Mutations in a minibinder against a bacterial DUF4283 domain-containing protein

The target was a bacterial DUF4283 domain-containing protein.

Target sequence: MEKASVFVEGEKEALVFKWIESEKAGKDLGEDAIHRWVKEHWWGYLRARWVEHLHGRRFWVELDRNDYGLLQREFMDQEVLLDRILDRIKAGHENLDIILWAQTFGLPMEQVFYILERIDINSRRLACKFASGN

Starting minibinder: MKTLRIRFPNRPGRREYAEEMAKAFRRRGLEATIEVEEDELTLVIQFDVELEDDEIVFEEGPGGLSKEERRRQVDEDERRLLSTPSFRRDLRRR

Computed backbone of the complex, before any changes:
Amino acid sequence: MEKASVFVEGEKEALVFKWIESEKAGKDLGEDAIHRWVKEHWWGYLRARWVEHLHGRRFWVELDRNDYGLLQREFMDQEVLLDRILDRIKAGHENLDIILWAQTFGLPMEQVFYILERIDINSRRLACKFASGN
Amino acid sequence: MKTLRIRFPNRPGRREYAEEMAKAFRRRGLEATIEVEEDELTLVIQFDVELEDDEIVFEEGPGGLSKEERRRQVDEDERRLLSTPSFRRDLRRR
Repeated sequence: MEKASVFVEGEKEALVFKWIESEKAGKDLGEDAIHRWVKEHWWGYLRARWVEHLHGRRFWVELDRNDYGLLQREFMDQEVLLDRILDRIKAGHENLDIILWAQTFGLPMEQVFYILERIDINSRRLACKFASGN
Repeated sequence: MKTLRIRFPNRPGRREYAEEMAKAFRRRGLEATIEVEEDELTLVIQFDVELEDDEIVFEEGPGGLSKEERRRQVDEDERRLLSTPSFRRDLRRR
């Protein structure tokens, strides 16, 4: 089981962002680039970590332990549909995008709704436990 | 017949998205309407499916928050992240 920290890996992502944006600007953007990464990318980054955690691909220590592998356990008999939905979520699609796609291709809408309800991508599941520095 | 309700923050871009989605569902032959309030949009779509409840509600956008609530949460997350040692650890380890 791979264990990781959303904060450790998040810093790496923010530093890569800073490096790329500094190259575009022709100068070191410093802390302003980190602030910008947080404002523009933190929530999308965290969403992807929640998907990985719920799917059981990677354990993120700041996310709810009881949610690890939840989707794998609940949808074992529908792994193909689940994977297709998760791929779309990873690509940044929201519930409506996925519902329209499923409707358009005649997928079992009842199961699609159930999977989306269990993912609950736009609720409190996007929150993480901040390590207390108090 | 079951009602799908998708709630959005009422802000630029989200309204355009909701309108385009409403059109897309209507092209599929479904009844779709948008209810507009000061801080919230609701896309309402009627599906012919067998569900336990008469209505399903989803939130769209980060955490289903209003524009103002989202801004506050982003500012709070920024403050907490920048104060989190493991997020700033790289400066100490390189």

All structures and binding effects described here were computed, and none was measured.

Design 1 introduced I56V/E60Y/E78T into the starting binder. I56 lay against target F113, E60 hydrogen-bonded to target N95, L96 and N122 near the like-charged E94, and E78 touched target V38 and hydrogen-bonded to H35. The variant was predicted to bind far worse. It could not be placed reliably on the target, so lost hydrogen bonds were only a possible cause, and no single mutation could be blamed.

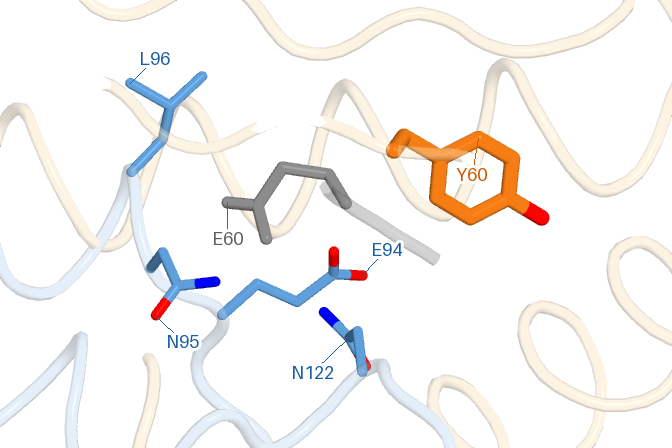
E60Y overlaid on the earlier pose near target E94, N95, L96 and N122, with the old side chain gray, the new one orange and target residues blue. Throughout, dashed lines are the polar contacts of just the one model drawn; the description keeps to bonds found in a majority of the models.

Design 2 carried D77E/E78M/R89E. D77 hydrogen-bonded to target W42, E78 met target H35 and V38, and R89 had no steady partner. This combination greatly underperformed the starting binder in silico and yielded no dependable complex. As in design 1, E78 had been replaced, which suggested, without proving, that its carboxylate mattered.

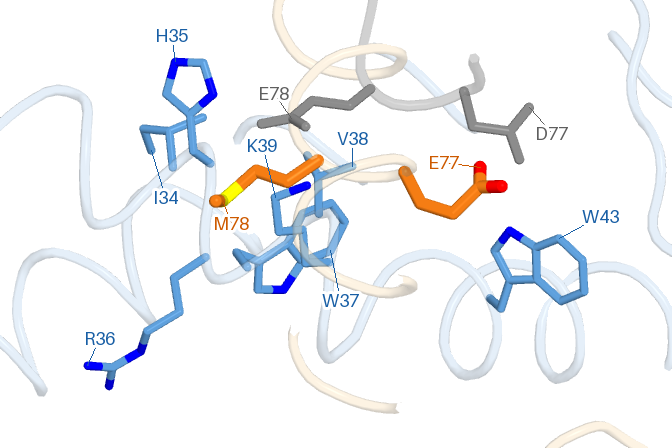
D77E/E78M overlaid on the earlier pose near target H35, V38, K39 and W43.

Design 3 tested L4M in the first strand, where leucine rested against target I99 and F113. The mutation was expected to reduce affinity. Methionine kept both partners, and binder L65 reached target R125, but binder Y17 lost contact with target L96 and binder E60 lost a hydrogen bond to target N95. The more flexible side chain may have supported this hydrophobic patch less well.

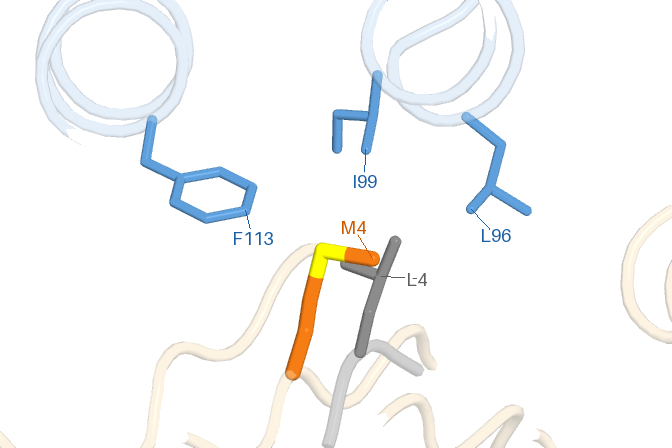
L4M beside target L96, I99 and F113.

Design 4 combined M21A/R28L/K67P. In the first helix, M21 contacted target L96 and L100 and R28 contacted target T104, while K67 in the second helix had no lasting contact. The variant was predicted to bind better and became the working design. A21 retained only L96, L28 lay against target Q103 and T104, and P67 remained out of contact. Binder P62 gained target R125 and L126, although binder R14 lost its salt bridge to target E94 and binder E60 its hydrogen bonds to target N95. Leucine may have suited the uncharged surface better than arginine, but the three contributions were not separated.

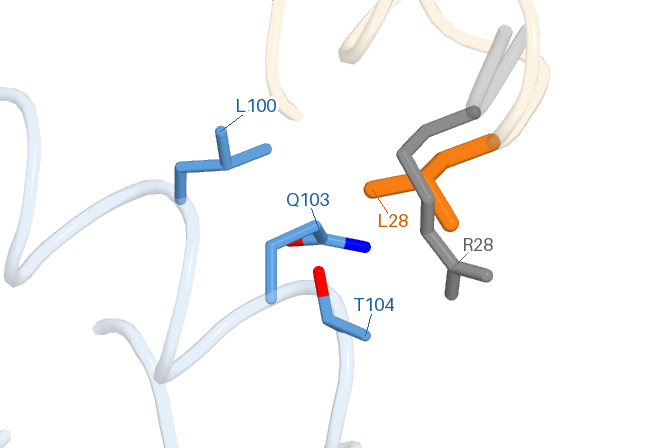
R28L beside target L100, Q103 and T104.

Design 5 made L81M in the second helix, at a leucine nestled among target F7, V38, W42 and F130. It underperformed the working design in silico. Methionine no longer reached F130, and the binder loop at P62 and G63 lost contacts with target N122, R125 and L126. Branched leucine probably fitted this largely aromatic site better.

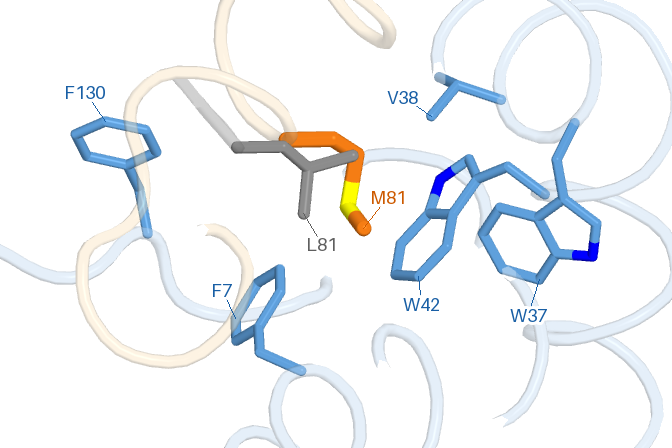
L81M among target F7, W37, V38, W42 and F130.

Design 6 carried E50D/E60D/L82M. The backbone of E50 hydrogen-bonded to target E110, E60 sat against the like-charged target E94, and L82 grazed target H35. Expected affinity was essentially unchanged, and the mutations were not kept. D50 preserved the backbone bond but placed its charge near E110, D60 had no steady contact, and M82 lay against target I34 and H35. The effects may have been small or may have cancelled.

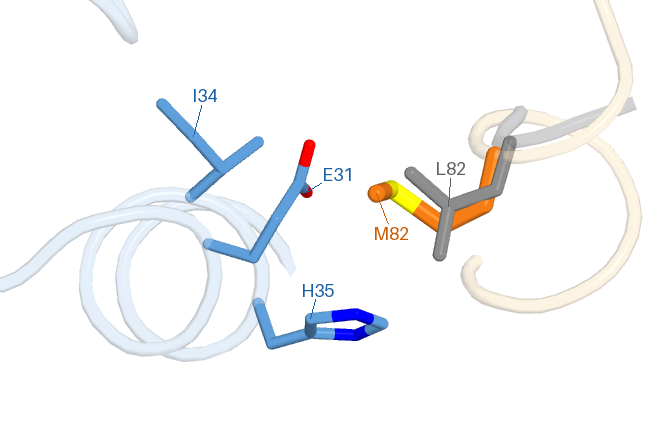
L82M near target E31, I34 and H35.

Design 7 tested F25T in the first helix, where the ring covered target L96, I99 and L100. The variant was predicted to bind worse. Threonine only brushed L100, and binder Y17 and A24 lost their packing against target L96 and L100, respectively. A small polar residue apparently could not cover this aliphatic surface.

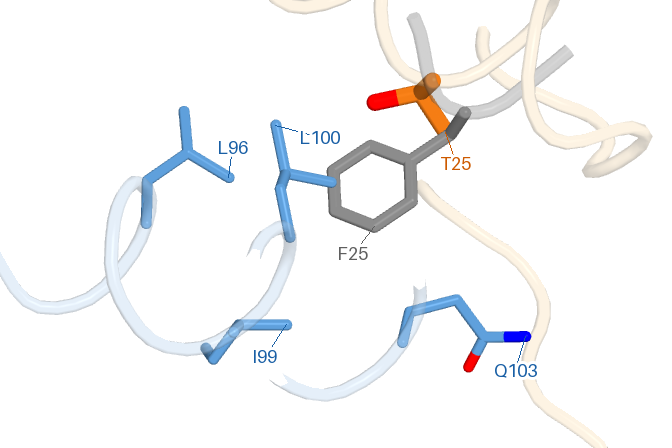
F25T facing target L96, I99, L100 and Q103.

Design 8 combined L51F/L81F/L91F. L51 touched target F113, L81 occupied the site around target F7 and W42, and L91 met target E11, L15 and I34. Together the mutations were expected to reduce affinity. F51 added target E110, and F81 spread to target G10, E11, A14 and W37 but lost F130. F91 shifted toward target E31, giving up L15 and a backbone hydrogen bond to E11, while binder P62 lost target W43, R125 and L126. The larger rings may have displaced the binder, offsetting their added contacts.

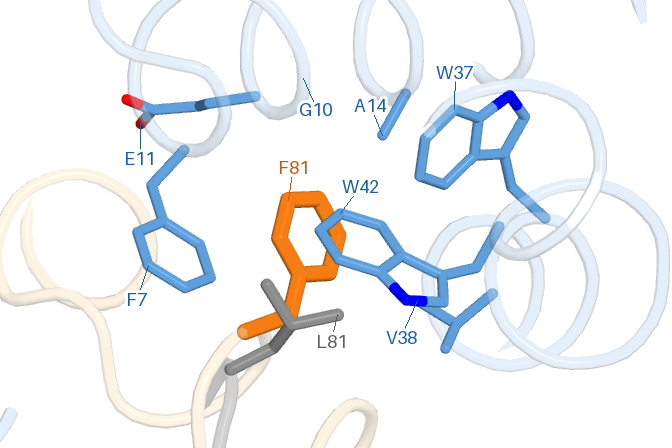
L81F among target F7, G10, E11, A14, W37, V38 and W42.

Design 9 introduced I56A/P62F/D90I. I56 contacted target F113 and E117, P62 contacted target W43, R125 and L126, and D90 made a backbone hydrogen bond to target E11 despite their shared charge. In silico, this variant underperformed the working design. A56 scarcely reached E117, F62 kept only W43, and binder G63 lost its backbone bond to target N122. These losses plausibly outweighed the new packing of I90 against target E11, L15 and I34.

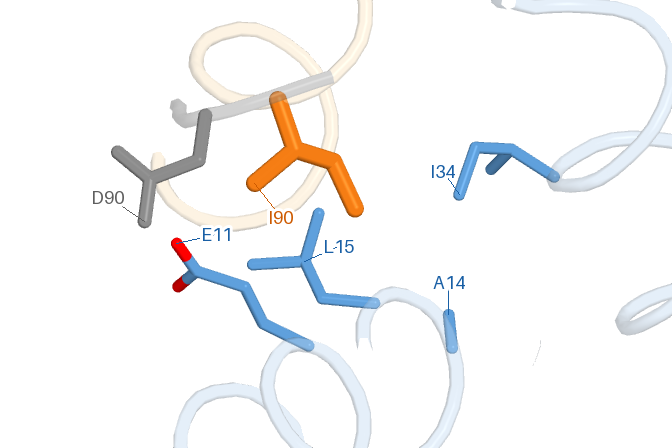
D90I near target E11, A14, L15 and I34, with the old binder overlaid on the new pose.

Design 10 made I56F alone, replacing the fourth-strand isoleucine that lay against target F113 and E117. It was predicted to bind worse. The ring kept both partners and added target Y114, but binder D53 came close to target E117. Repulsion between these acids or a poorer fit of the ring may have cost more than the extra contact gave.

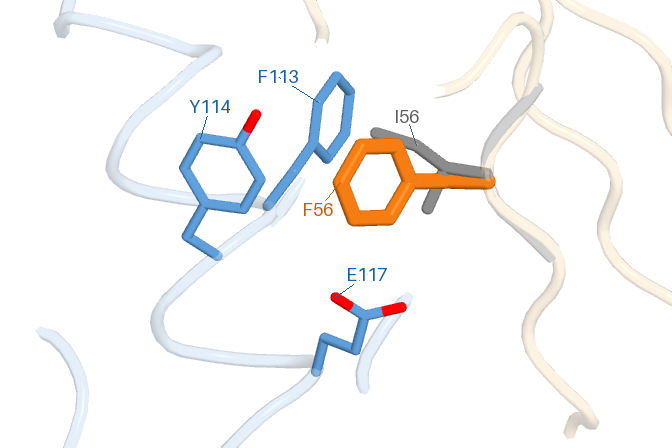
I56F beside target F113, Y114 and E117.

Design 11 carried A24S/F25Q/R88P. A24 touched target L100, F25 covered target L96, I99 and L100, and R88 only skimmed target E11. Reduced affinity was expected for this set. S24 and P88 made marginal contact, and Q25 traded its hydrophobic packing for a hydrogen bond to target Q103. Binder L28 and L30 also lost target T104 and Q103, respectively. The result agreed with F25T in suggesting that this helix face needed to be nonpolar.

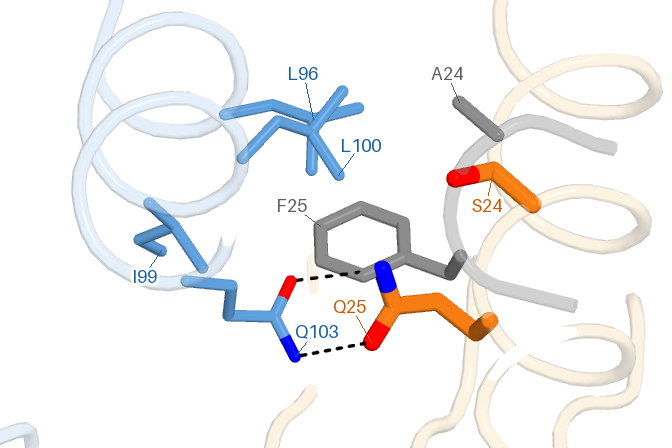
A24S/F25Q facing target L96, I99, L100 and Q103.

Design 12 tested A21I, where the first-helix alanine touched target L96. The variant was predicted to bind worse. Isoleucine contacted the same residue, so the contacts offered no explanation. Its β-branched side chain may have sat less comfortably in the helix.

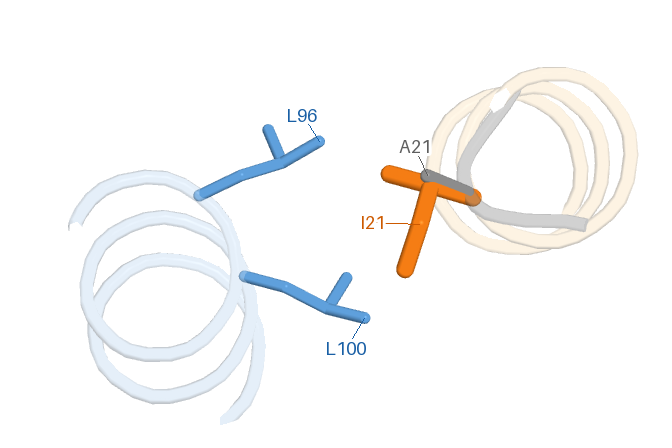
A21I beside target L96 and L100.

Design 13 combined L43G/F58V/L91S. L43 in the third strand contacted target L96, F58 in the fourth lay among target N95, I99, L116 and E117, and L91 met target E11, L15 and I34. It underperformed the working design in silico by a wide margin, and its position on the target was uncertain. Shrinking three hydrophobic side chains probably removed too much packing, and glycine may also have destabilized its strand.

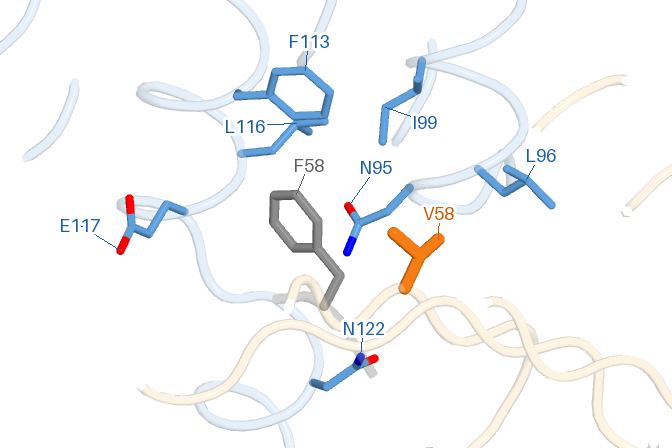
F58V near target N95, I99, F113, L116 and E117.

Design 14 made S66L in the loop before the second helix, at a serine with no steady target contact. The mutation was expected to enhance affinity, and this variant became the working design. Leucine had no steady target contact either, so the interface did not explain the gain. An effect on the binder's own conformation was one possibility.

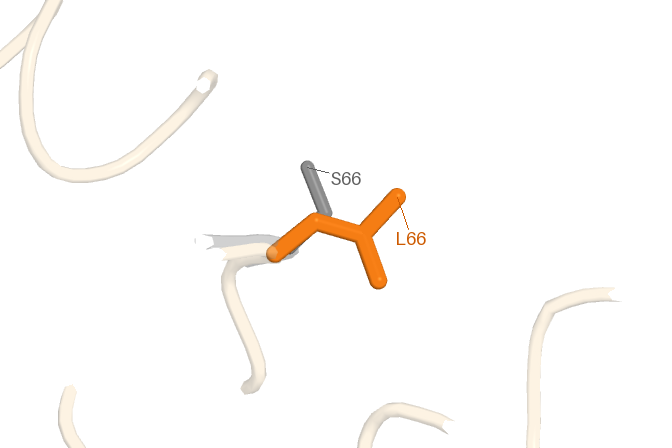
S66L, with no target residue close enough to be drawn.

Design 15 tested L30H, at a loop leucine resting against target Q103. It was predicted to bind worse. Histidine kept that contact, leaving the cause unclear, although a polar ring may have been a poorer neighbor for the adjacent hydrophobic patch.

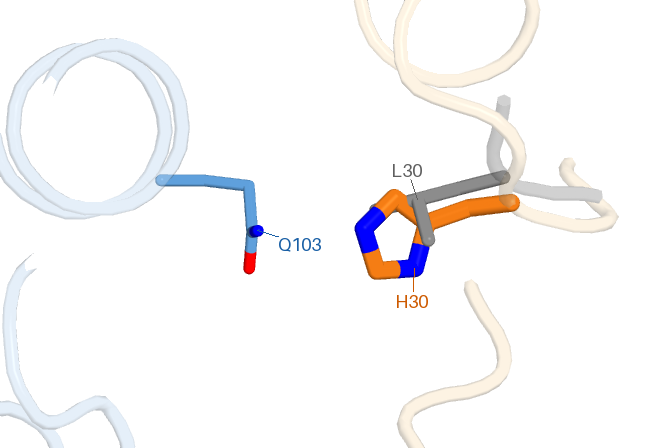
L30H beside target Q103.

Design 16 introduced L65E, replacing a loop residue that lay against target W43. The variant underperformed in silico. Glutamate found no stable partner, binder P62 and Q73 also lost W43, and binder G63 lost its bond to target N122. Despite new contacts along the second helix, the charge seemed to have disrupted the packing around the tryptophan.

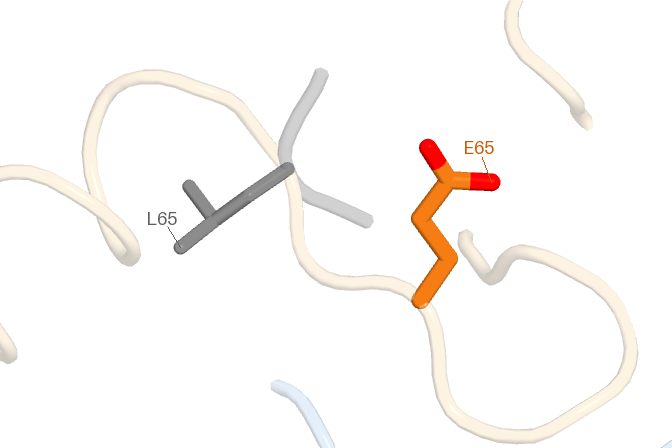
L65E with the old binder overlaid on the new pose and no target residue close enough to be drawn.

Design 17 carried L65E/S86A/D90H. L65 contacted target W43, S86 lightly touched target S5, F7, V8 and E11, and D90 lay against target E11 and hydrogen-bonded to it through the backbone. These mutations were expected to reduce affinity. A86 settled against target F7 and H90 hydrogen-bonded to target E11, E31 and H35, but E65 lost W43 and the bond from binder G63 to target N122 again disappeared. The new contacts apparently did not compensate for L65E.

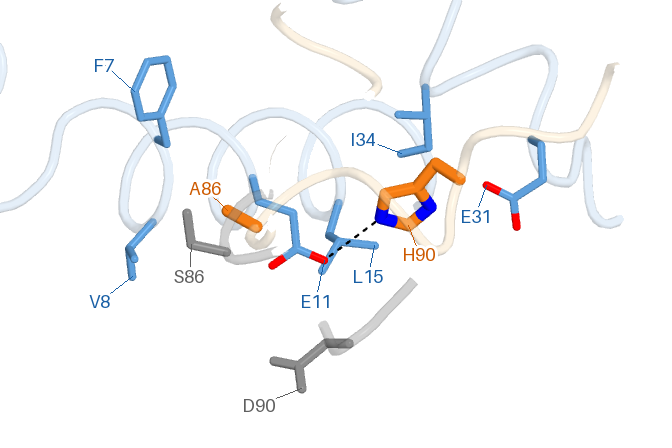
S86A/D90H near target F7, V8, E11, E31 and I34, with the old binder overlaid on the new pose.

Design 18 combined Q46S/L65E/D90H. Q46 in the third strand had no steady partner, while L65 and D90 contacted target W43 and E11, respectively. The variant was predicted to bind far worse. Neither S46 nor E65 held a target contact, and H90 touched only target L15, so its hydrogen bonds in design 17 were not reproduced. Binder P62 and G63 again lost contacts. L65E probably contributed, but the larger drop could not be assigned to one mutation.

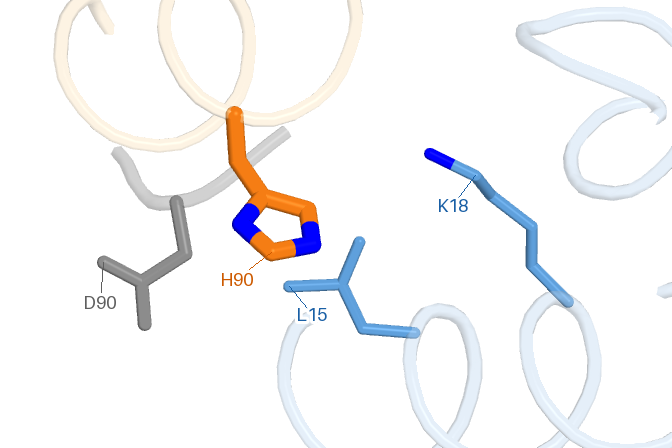
D90H near target L15 and K18, with the old binder overlaid on the new pose.

Design 19 made L82V in the second helix, where leucine grazed target H35. In silico, it underperformed the working design. Valine made similarly faint contact, while binder R89 lost its backbone hydrogen bond to target E11. Valine is less favorable in helices than leucine or the methionine of design 6, and may have shifted the following segment.

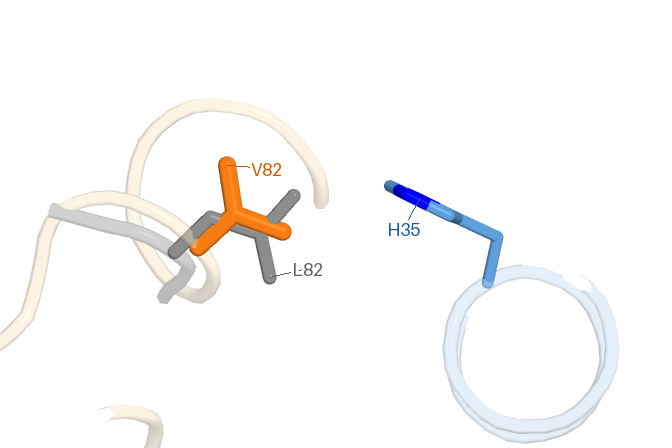
L82V beside target H35.

The best design overall was design 14, which carried M21A/R28L/S66L/K67P and was predicted to bind better than the starting binder, with a confidently modelled interface.

Final minibinder: MKTLRIRFPNRPGRREYAEEAAKAFRRLGLEATIEVEEDELTLVIQFDVELEDDEIVFEEGPGGLLPEERRRQVDEDERRLLSTPSFRRDLRRR

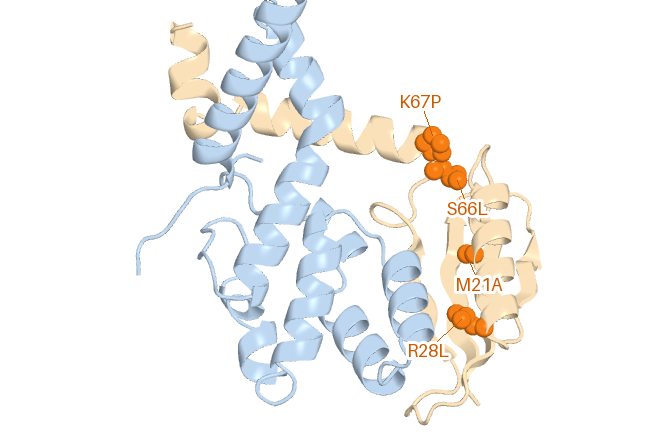
The final complex, with the target pale blue, the binder pale orange and the side chains that differ from the start as orange spheres.

Overall, the predictions favored nonpolar coverage of two target regions. The first, around target L96, I99, L100 and F113, was met by binder L4, F25, L43, I56 and F58, with L28 and L30 alongside at target Q103 and T104. Single mutations supported an aromatic ring at position 25, leucine at 4 and 30, isoleucine over phenylalanine at 56, and alanine over isoleucine at 21. The second, around target F7, V38, W42 and W43, favored leucine at binder positions 65 and 81, with F87 and L91 extending the coverage toward target I34 and L15.

The best model also held polar contacts from binder D77 to target W42, from binder E78 to target H35 and K39, and from the backbone of binder E59 and G63 to target N122, although none was tested in isolation. Leucine was favored at binder position 66 without steady target contact. The predictions disfavored polar residues on the hydrophobic face of the first helix, glutamate at 65, valine at 82, and shrinking several hydrophobic side chains at once. Larger rings that added local contacts did not improve predicted binding.